Substitutions in an antibody Fv modelled against a HicA family toxin

The target was a type II toxin-antitoxin system HicA family toxin from Alphaproteobacteria.

Target sequence: MISRRRMSAWCNRTHFMLAFFASNSHLAPMNSKHRKTLAAVFTDPVSGTIEWAAVESLLLAVGARLIEGSGSRVRLEKDGEVATFHGPHPAKEAKRYQVRDARDFLERIGVRP

Starting Fv, numbered sequentially along each chain: VH: EVKLLESGPGLVQPSQTLSLTCTVSGFSMSDYGFSWVRQPPGKGLEWIAAINTNGRTLYNSALKSRLSINRDTSKSQVFLKMNSLQTEDTAIYFCTRPSGTGYLGYWGPGTMVTVSS VL: DIQMTQSPPSLSASLGDKVTITCQASQDISKELAWYQQKPGKAPRQLIRYVSYLLLGTPSRFSGSGSGRDFSFSISNVASEDIASYYCLQLYNYYTFGAGTKLEIK

Modelled complex:
Amino acid sequence: MISRRRMSAWCNRTHFMLAFFASNSHLAPMNSKHRKTLAAVFTDPVSGTIEWAAVESLLLAVGARLIEGSGSRVRLEKDGEVATFHGPHPAKEAKRYQVRDARDFLERIGVRP
Amino acid sequence: EVKLLESGPGLVQPSQTLSLTCTVSGFSMSDYGFSWVRQPPGKGLEWIAAINTNGRTLYNSALKSRLSINRDTSKSQVFLKMNSLQTEDTAIYFCTRPSGTGYLGYWGPGTMVTVSS
Amino acid sequence: DIQMTQSPPSLSASLGDKVTITCQASQDISKELAWYQQKPGKAPRQLIRYVSYLLLGTPSRFSGSGSGRDFSFSISNVASEDIASYYCLQLYNYYTFGAGTKLEIK
């Protein structure tokens, strides 16, 4: 079932090797809050109501590692893929572009709802 | 730090069974699949087998009848068996760890297997 | 089974050159293609995933392009450390490596 994937993303279709490896590895360490956040990150239109802390917690839970995290800039890495986010903002919610960036990163590392 | 290390017999005779072990560390085996790739001396890379987190397996179709891939998560090990060895099975054998999207991103240094009478 | 035809099998370049290596798939593989570098006596190192996405640590002078059946890999400003063999890998259905391209510096 194709859900809320972007048309240009490599993850908007089921491919055999992707399906063979992807269905298991990212869900095992996640709790129910992480799974709700994952679903919300992949909702269209892009949500403006997701807390940044929930997005960050999700990214760490799926195995991304902090490779640069001082000041206003945070970089996370998994499997050679990198995502860069600017740090804390006055608002508690992630900006829509940050949610898009998180979605893109999750797709690059094979994580889907 | 992610590490994979292959070990095997080095020299084997034709018709014998190859047994290789890949010992892993720096990550949980329950979160990842594994794959074996070989390279005959002076030649290219050839994928031979994969196993996912559910224990399902895939094999190169040309070799499938002779191959078995298994793992033991309690020992942090992945295994490859290949029956009915021939001289053309002489190669360096690499253990690799696929990403969640299947890309072969982490590799061991490989172990040389020579099949000779 | 999907075959990957990689060209050329060997390539000689001068420092600073741009070189291009191609892979052609026997069927449409969308963009499920990666590029690897292997230096003599070493394990392969992944450079690129999904045709064009550089992995962490891959110099920006490396690039990839293509979709469907036809794919290219290029190195700009070839340096002595680029002496290696290069392989494409399709992962659309099972895994198939191209036969490889040996890059030498003259």
């Amino acid at each position: 079932m194709i859900s809320r994937r972007r048309m240009s993303a490599w993850c908007n279709r089921t491919h055999f090797m992707l399906a063979f490896f992807a269905s298991n590895s990212h869900l095992a360490p996640m709790n129910s809050k992480h799974r709700k956040t994952l679903a919300a990150v992949f909702t269209d239109p892009v949500s403006g109501t997701i807390e940044w802390a929930a997005v960050e917690s999700l990214l760490l839970a799926v195995g991304a590692r902090l490779i640069e995290g001082s000041g206003s800039r945070v970089r996370l890495e998994k499997d050679g893929e990198v995502a860069t986010f600017h740090g804390p903002h006055p608002a508690k919610e992630a900006k829509r572009y940050q949610v898009r960036d998180a979605r893109d990163f999750l797709e690059r590392i094979g994580v889907r709802p | 730090e992610v590490k994979l290390l292959e070990s095997g017999p080095g020299l084997v005779q034709p018709s014998q069974t190859l047994s290789l072990t890949c010992t892993v560390s720096g990550f949980s085996m329950s979160d990842y699949g594994f794959s074996w790739v070989r390279q005959p001396p002076g030649k290219g890379l050839e994928w031979i087998a994969a196993i996912n987190t559910n224990g399902r397996t895939l094999y190169n179709s040309a070799l499938k009848s002779r191959l078995s891939i298994n793992r033991d998560t309690s020992k942090s090990q992945v295994f490859l068996k290949m029956n009915s060895l021939q001289t053309e099975d002489t190669a360096i054998y690499f253990c690799t760890r696929p990403s969640g999207t299947g890309y072969l991103g982490y590799w061991g240094p490989g172990t040389m297997v020579t099949v000779s009478s | 089974d999907i075959q990957m035809t990689q060209s050329p099998p060997s390539l000689s370049a001068s420092l600073g050159d741009k070189v291009t290596i191609t892979c052609q798939a026997s069927q449409d593989i969308s963009k499920e293609l990666a590029w690897y570098q292997q230096k003599p006596g070493k394990a392969p190192r992944q450079l690129i995933r999904y045709v064009s996405y550089l992995l962490l640590g891959t110099p920006s002078r490396f690039s990839g392009s293509g979709s469907g059946r036809d794919f290219s890999f290029s190195i700009s400003n070839v340096a002595s450390e680029d002496i290696a063999s290069y392989y494409c890998l399709q992962l659309y259905n099972y895994y198939t490596f191209g036969a490889g391209t040996k890059l030498e510096i003259k």

All structures were computed, and every binding outcome was judged from those modelled interfaces rather than measured.

1. The first mutant had arginine in place of heavy Phe34, asparagine in place of heavy Thr53, histidine in place of heavy Gly102 and asparagine in place of light Arg49, and gave a predicted loss. Neither it nor the starting design docked convincingly, so contacts could not explain the difference. The starting design remained the reference.

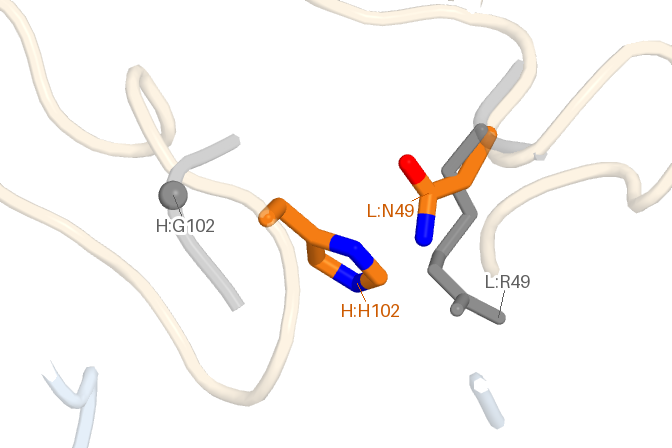
Light Asn49 and heavy His102, with the old binder laid onto the new pose and old side chains gray, new ones orange and target residues blue, though none is near enough to appear here. Each close-up shows one of several predicted models, with close polar atoms joined by dashes; the description keeps to bonds found in a majority of the models.

2. Histidine in place of heavy Thr101, in CDR-H3, left predicted binding essentially unchanged. The Fv still had no reliable placement, and the substitution was dropped.

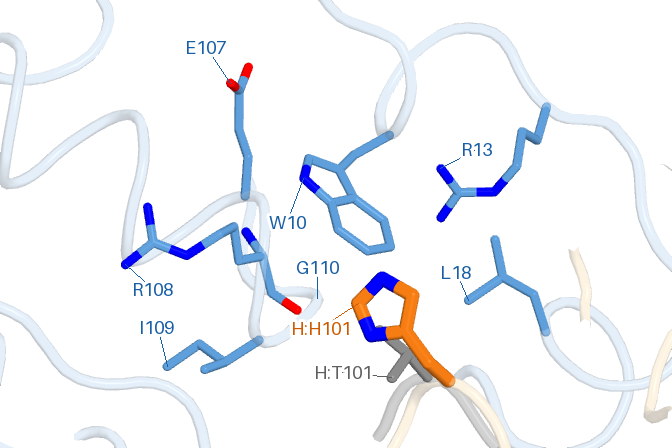
Histidine in place of heavy Thr101, with target Trp10, Arg13, Leu18 and Glu107 to Gly110.

3. Histidine in place of heavy Gly105, also in CDR-H3, produced a large predicted gain. A defined pose emerged, with the histidine packed against target Asp79 and hydrogen-bonded to the backbone of Asp79 and Gly80. Unlike glycine, it offered a polar ring that probably anchored the Fv on this target loop. This mutant became the reference.

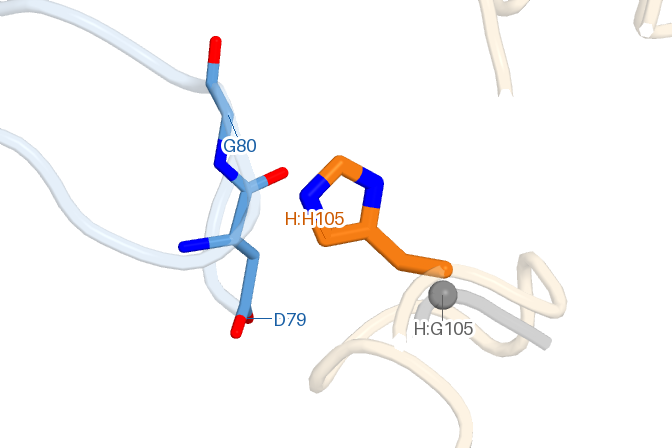
Histidine in place of heavy Gly105, with target Asp79 and Gly80.

4. Phenylalanine in place of heavy Tyr106, together with tryptophan in place of light Tyr95, brought a predicted loss. Tyr106 had hydrogen-bonded to the side chain and backbone of target Asp79, which phenylalanine, lacking the hydroxyl, only grazed. The tryptophan added target Phe20 to the existing packing on Met17 and Phe21, and light Glu32 traded a hydrogen bond to target His15 for a salt bridge with Arg13. Weaker bonding to Asp79 may have outweighed these additions, and neither substitution was kept.

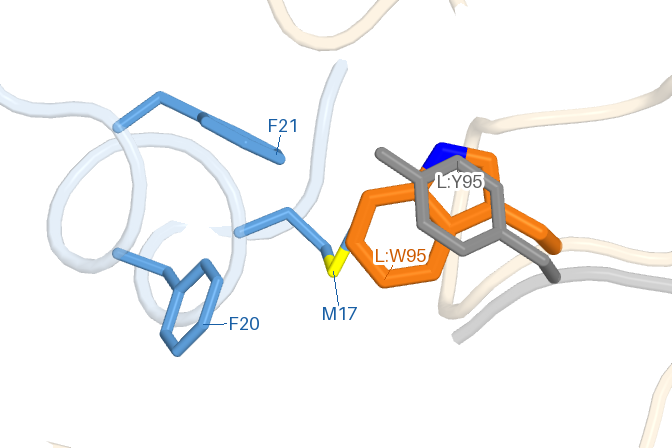
Tryptophan in place of light Tyr95, with target Met17, Phe20 and Phe21.

5. With alanine in place of heavy Gly100 and glycine in place of heavy His105, the predicted loss was large. The backbone bond from position 100 to target Asp79 disappeared, position 105 lost steady contact, and heavy Tyr106 also let go of Asp79. Removal of the histidine was the likelier cause, given its effect in mutant 3, and the reference stood.

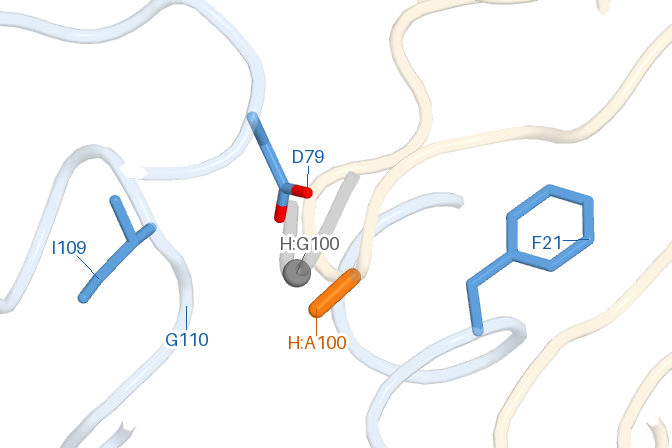
Alanine in place of heavy Gly100, with target Phe21, Asp79, Ile109 and Gly110.

6. A heavy-chain mutant with glutamine in place of Arg56, valine in place of Pro98, alanine in place of Gly100 and phenylalanine in place of Tyr103 gave a predicted gain. The pose shifted. Gln56 in CDR-H2 packed on target Phe20, which arginine had only brushed, Val98 kept the contact with target Phe21, and heavy Asn52 joined it there. Ala100 made only glancing contacts and Phe103 no steady ones. Light Arg49 gained a bond to the target Asp79 backbone as heavy His105 lost its own. Better coverage of the two target phenylalanines may have helped, and all four substitutions entered the reference.

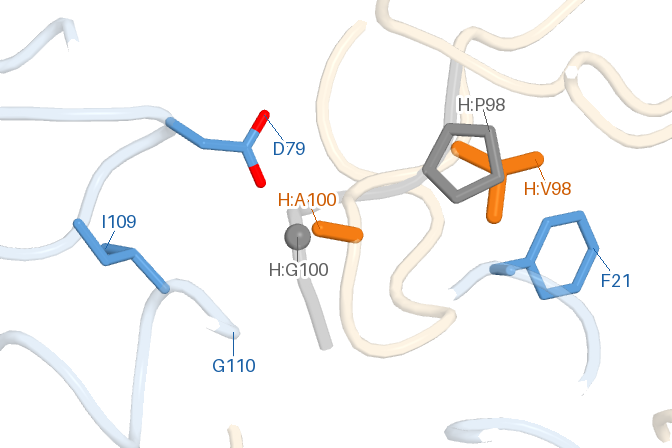
Alanine in place of heavy Gly100 and valine in place of heavy Pro98, with target Phe21, Asp79, Ile109 and Gly110.

7. Arginine in place of heavy Tyr32, aspartate in place of heavy Ala50 and leucine in place of heavy Gly102 caused a large predicted loss. No dependable pose survived. Ala50 had packed on target Phe21 and Gly102 had lain at its edge, so charge or bulk near that ring may have been disruptive. Tyr32 had only skimmed target Lys78, a neighbour that could repel arginine. The mutant was discarded.

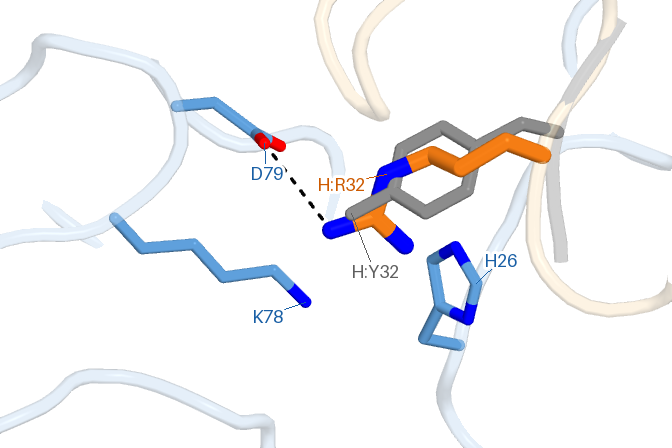
Arginine in place of heavy Tyr32, with target His26, Lys78 and Asp79.

8. The next mutant combined phenylalanine in place of heavy Gly102, lysine in place of heavy Tyr106, serine in place of light Tyr53 and proline in place of light Leu56, for a large predicted loss. Its placement was uncertain. In the reference, which was retained, both light residues had tied CDR-L2 to the target: Tyr53 through Glu81, Val82 and Arg108, and Leu56 through packing on Ile67, Glu77, Gly80 and Val82 and a backbone bond with Gly80. Proline cannot donate such a bond, although blame could not be assigned to one substitution.

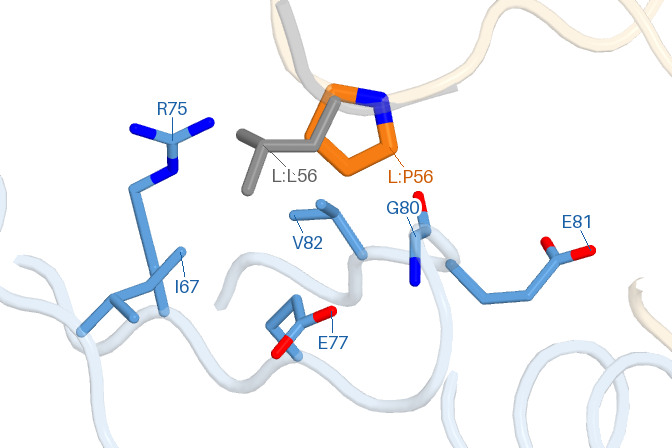
Proline in place of light Leu56, laid onto the reference pose, with target Ile67, Arg75, Glu77 and Gly80 to Val82.

9. Isoleucine in place of heavy Thr53, in CDR-H2, made no appreciable predicted difference. It turned a faint contact with target Ser23 into packing, but heavy Asp31 lost its hydrogen bond to target Ser25. The effects may have cancelled, and threonine stayed.

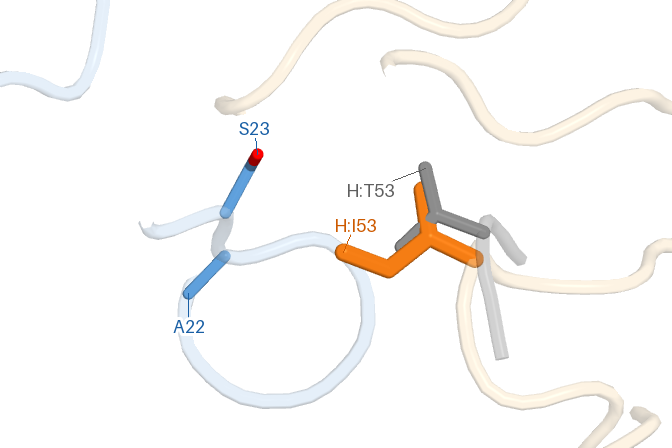
Isoleucine in place of heavy Thr53, with target Ala22 and Ser23.

10. Tryptophan in place of heavy Asn52, aspartate in place of heavy Val98, glutamine in place of heavy Thr101 and tyrosine in place of light Leu56 led to a large predicted loss. The complex could no longer be modelled with confidence. All four original residues had touched the target: Asn52 at Phe20 and Phe21, Val98 at Phe21, Thr101 at Leu18 and Leu56 around Val82. A carboxylate against Phe21 or crowding by the new rings could each have been responsible, and the reference was unchanged.

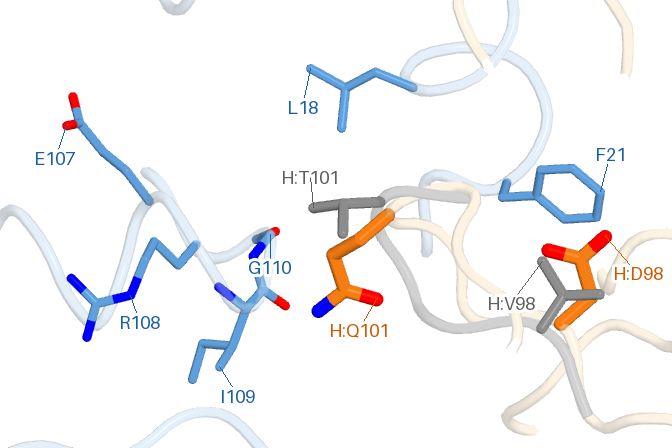
Glutamine in place of heavy Thr101 and aspartate in place of heavy Val98, laid onto the reference pose, with target Leu18, Phe21 and Glu107 to Gly110.

11. Glutamate in place of heavy Asp31 and threonine in place of heavy Ser99 yielded a predicted gain. The longer acid in CDR-H1 exchanged a hydrogen bond to target Ser25 for packing and reached target Lys78 to form a salt bridge. Thr99 packed on target Asp79, which serine had scarcely met, while heavy Tyr32 and His105 gained hydrogen bonds to that residue. The pair apparently tightened the hold on Lys78 and Asp79, and both were carried forward.

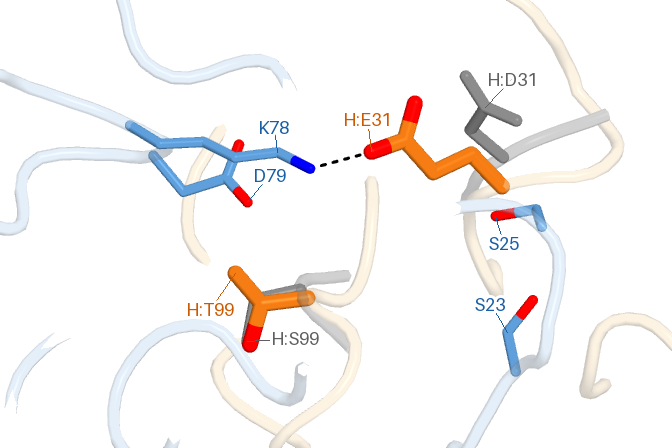
Glutamate in place of heavy Asp31 and threonine in place of heavy Ser99, with target Ser23, Ser25, Lys78 and Asp79.

12. For proline in place of heavy Thr57, methionine in place of light Leu55 and proline in place of light Leu56, a large loss was predicted. Contacts at the first two positions were unchanged, but Pro56 kept only the packing on target Gly80, giving up the backbone bond and Ile67, Glu77 and Val82. Heavy His105 and light Arg49 also lost their bonds to the target Asp79 backbone, and Arg49 lay near the like charge of target Arg108. This pointed to Leu56 as an anchor, and the mutant was set aside.

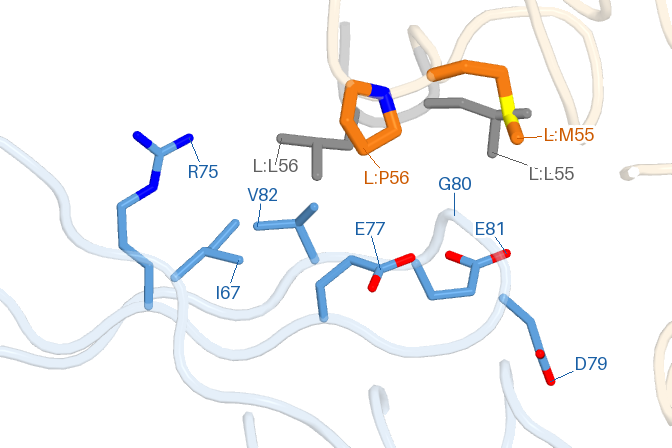
Proline in place of light Leu56 and methionine in place of light Leu55, with target Ile67, Arg75, Glu77 and Asp79 to Val82.

13. Leucine in place of heavy Ser30, leucine in place of light Tyr53 and isoleucine in place of light Tyr92 resulted in a predicted gain. In CDR-L3, Tyr92 had packed only on target Thr14, whereas Ile92 also packed on His15 and formed backbone bonds with Phe16 and Met17. The smaller side chain perhaps let the main chains approach. Leu30 remained peripheral, and Leu53 surrendered the tyrosine's contacts with target Glu81 and Val82 and barely reached Arg108, suggesting these were dispensable. All three joined the reference.

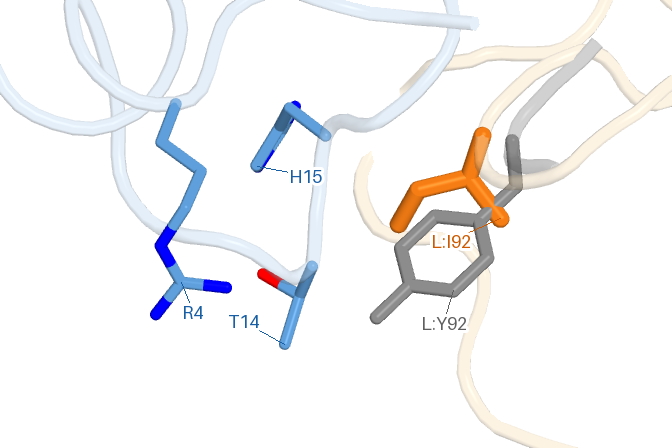
Isoleucine in place of light Tyr92, with target Arg4, Thr14 and His15.

14. A mutant bearing isoleucine in place of heavy Gly33, leucine in place of heavy Val98, serine in place of heavy Thr101 and tyrosine in place of light Ile92 showed a predicted loss. The pose moved, and Tyr92 bonded with the backbone of target Thr14 instead of Phe16 and Met17. Ile33 packed on target Phe20 and Phe21, but Leu98 and heavy Asn52 drew back from Phe21. Ser101 gained hydrogen bonds while losing the packing on target Leu18. The new contacts seemingly failed to repay the old, and none of the substitutions was adopted.

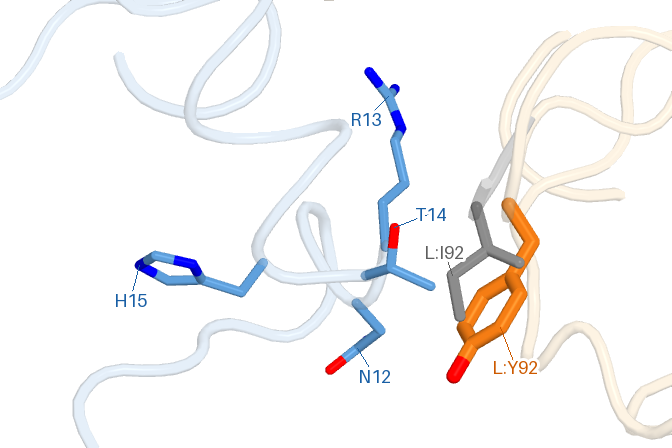
Tyrosine in place of light Ile92, with target Asn12 to His15.

15. In the light chain, glycine in place of Ser30, isoleucine in place of Leu53 and asparagine in place of Leu91 were together neutral in the prediction. Ile53 packed on target Arg108, Gly30 lost a marginal contact with target His15, and position 91 still only grazed target Met17. These sites appeared tolerant, and the reference was kept.

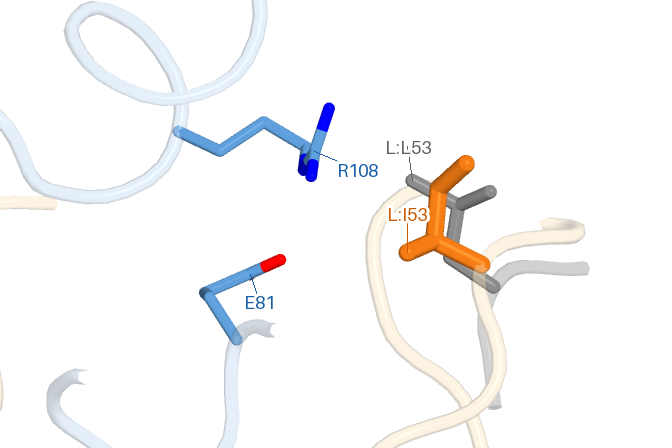
Isoleucine in place of light Leu53, with target Glu81 and Arg108.

Mutant 13 was the best design overall, with a confidently modelled interface and a large predicted gain over the start.

Final sequence: VH: EVKLLESGPGLVQPSQTLSLTCTVSGFSMLEYGFSWVRQPPGKGLEWIAAINTNGQTLYNSALKSRLSINRDTSKSQVFLKMNSLQTEDTAIYFCTRVTATGFLHYWGPGTMVTVSS VL: DIQMTQSPPSLSASLGDKVTITCQASQDISKELAWYQQKPGKAPRQLIRYVSLLLLGTPSRFSGSGSGRDFSFSISNVASEDIASYYCLQLINYYTFGAGTKLEIK

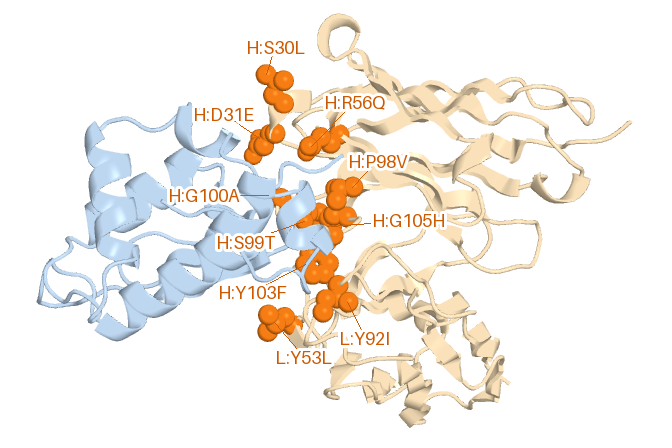
The whole final complex, with the target pale blue, the binder pale orange and side chains that differ from the start as orange spheres.

The predictions favored a binder that held two regions of the target. Around target Asp79, they favored polar and charged partners: heavy His105, the only gain traced to a single substitution, supported by heavy Tyr32, Thr99 and Arg97 and light Arg49, with heavy Glu31 reaching target Lys78. Beside these, light Leu56 supplied aliphatic packing on target Ile67 and Val82 and a backbone bond with Gly80. Along target Thr14 to Phe21, they favored light Ile92 for backbone pairing, light Tyr94 and Tyr95 for aromatic packing, and uncharged residues of modest size at heavy 52, 56, 58, 98 and 101. The changes to avoid, all inferred from combined substitutions, were removing heavy His105, replacing light Leu56 with proline or tyrosine, enlarging heavy Gly102 and placing an acid against target Phe21.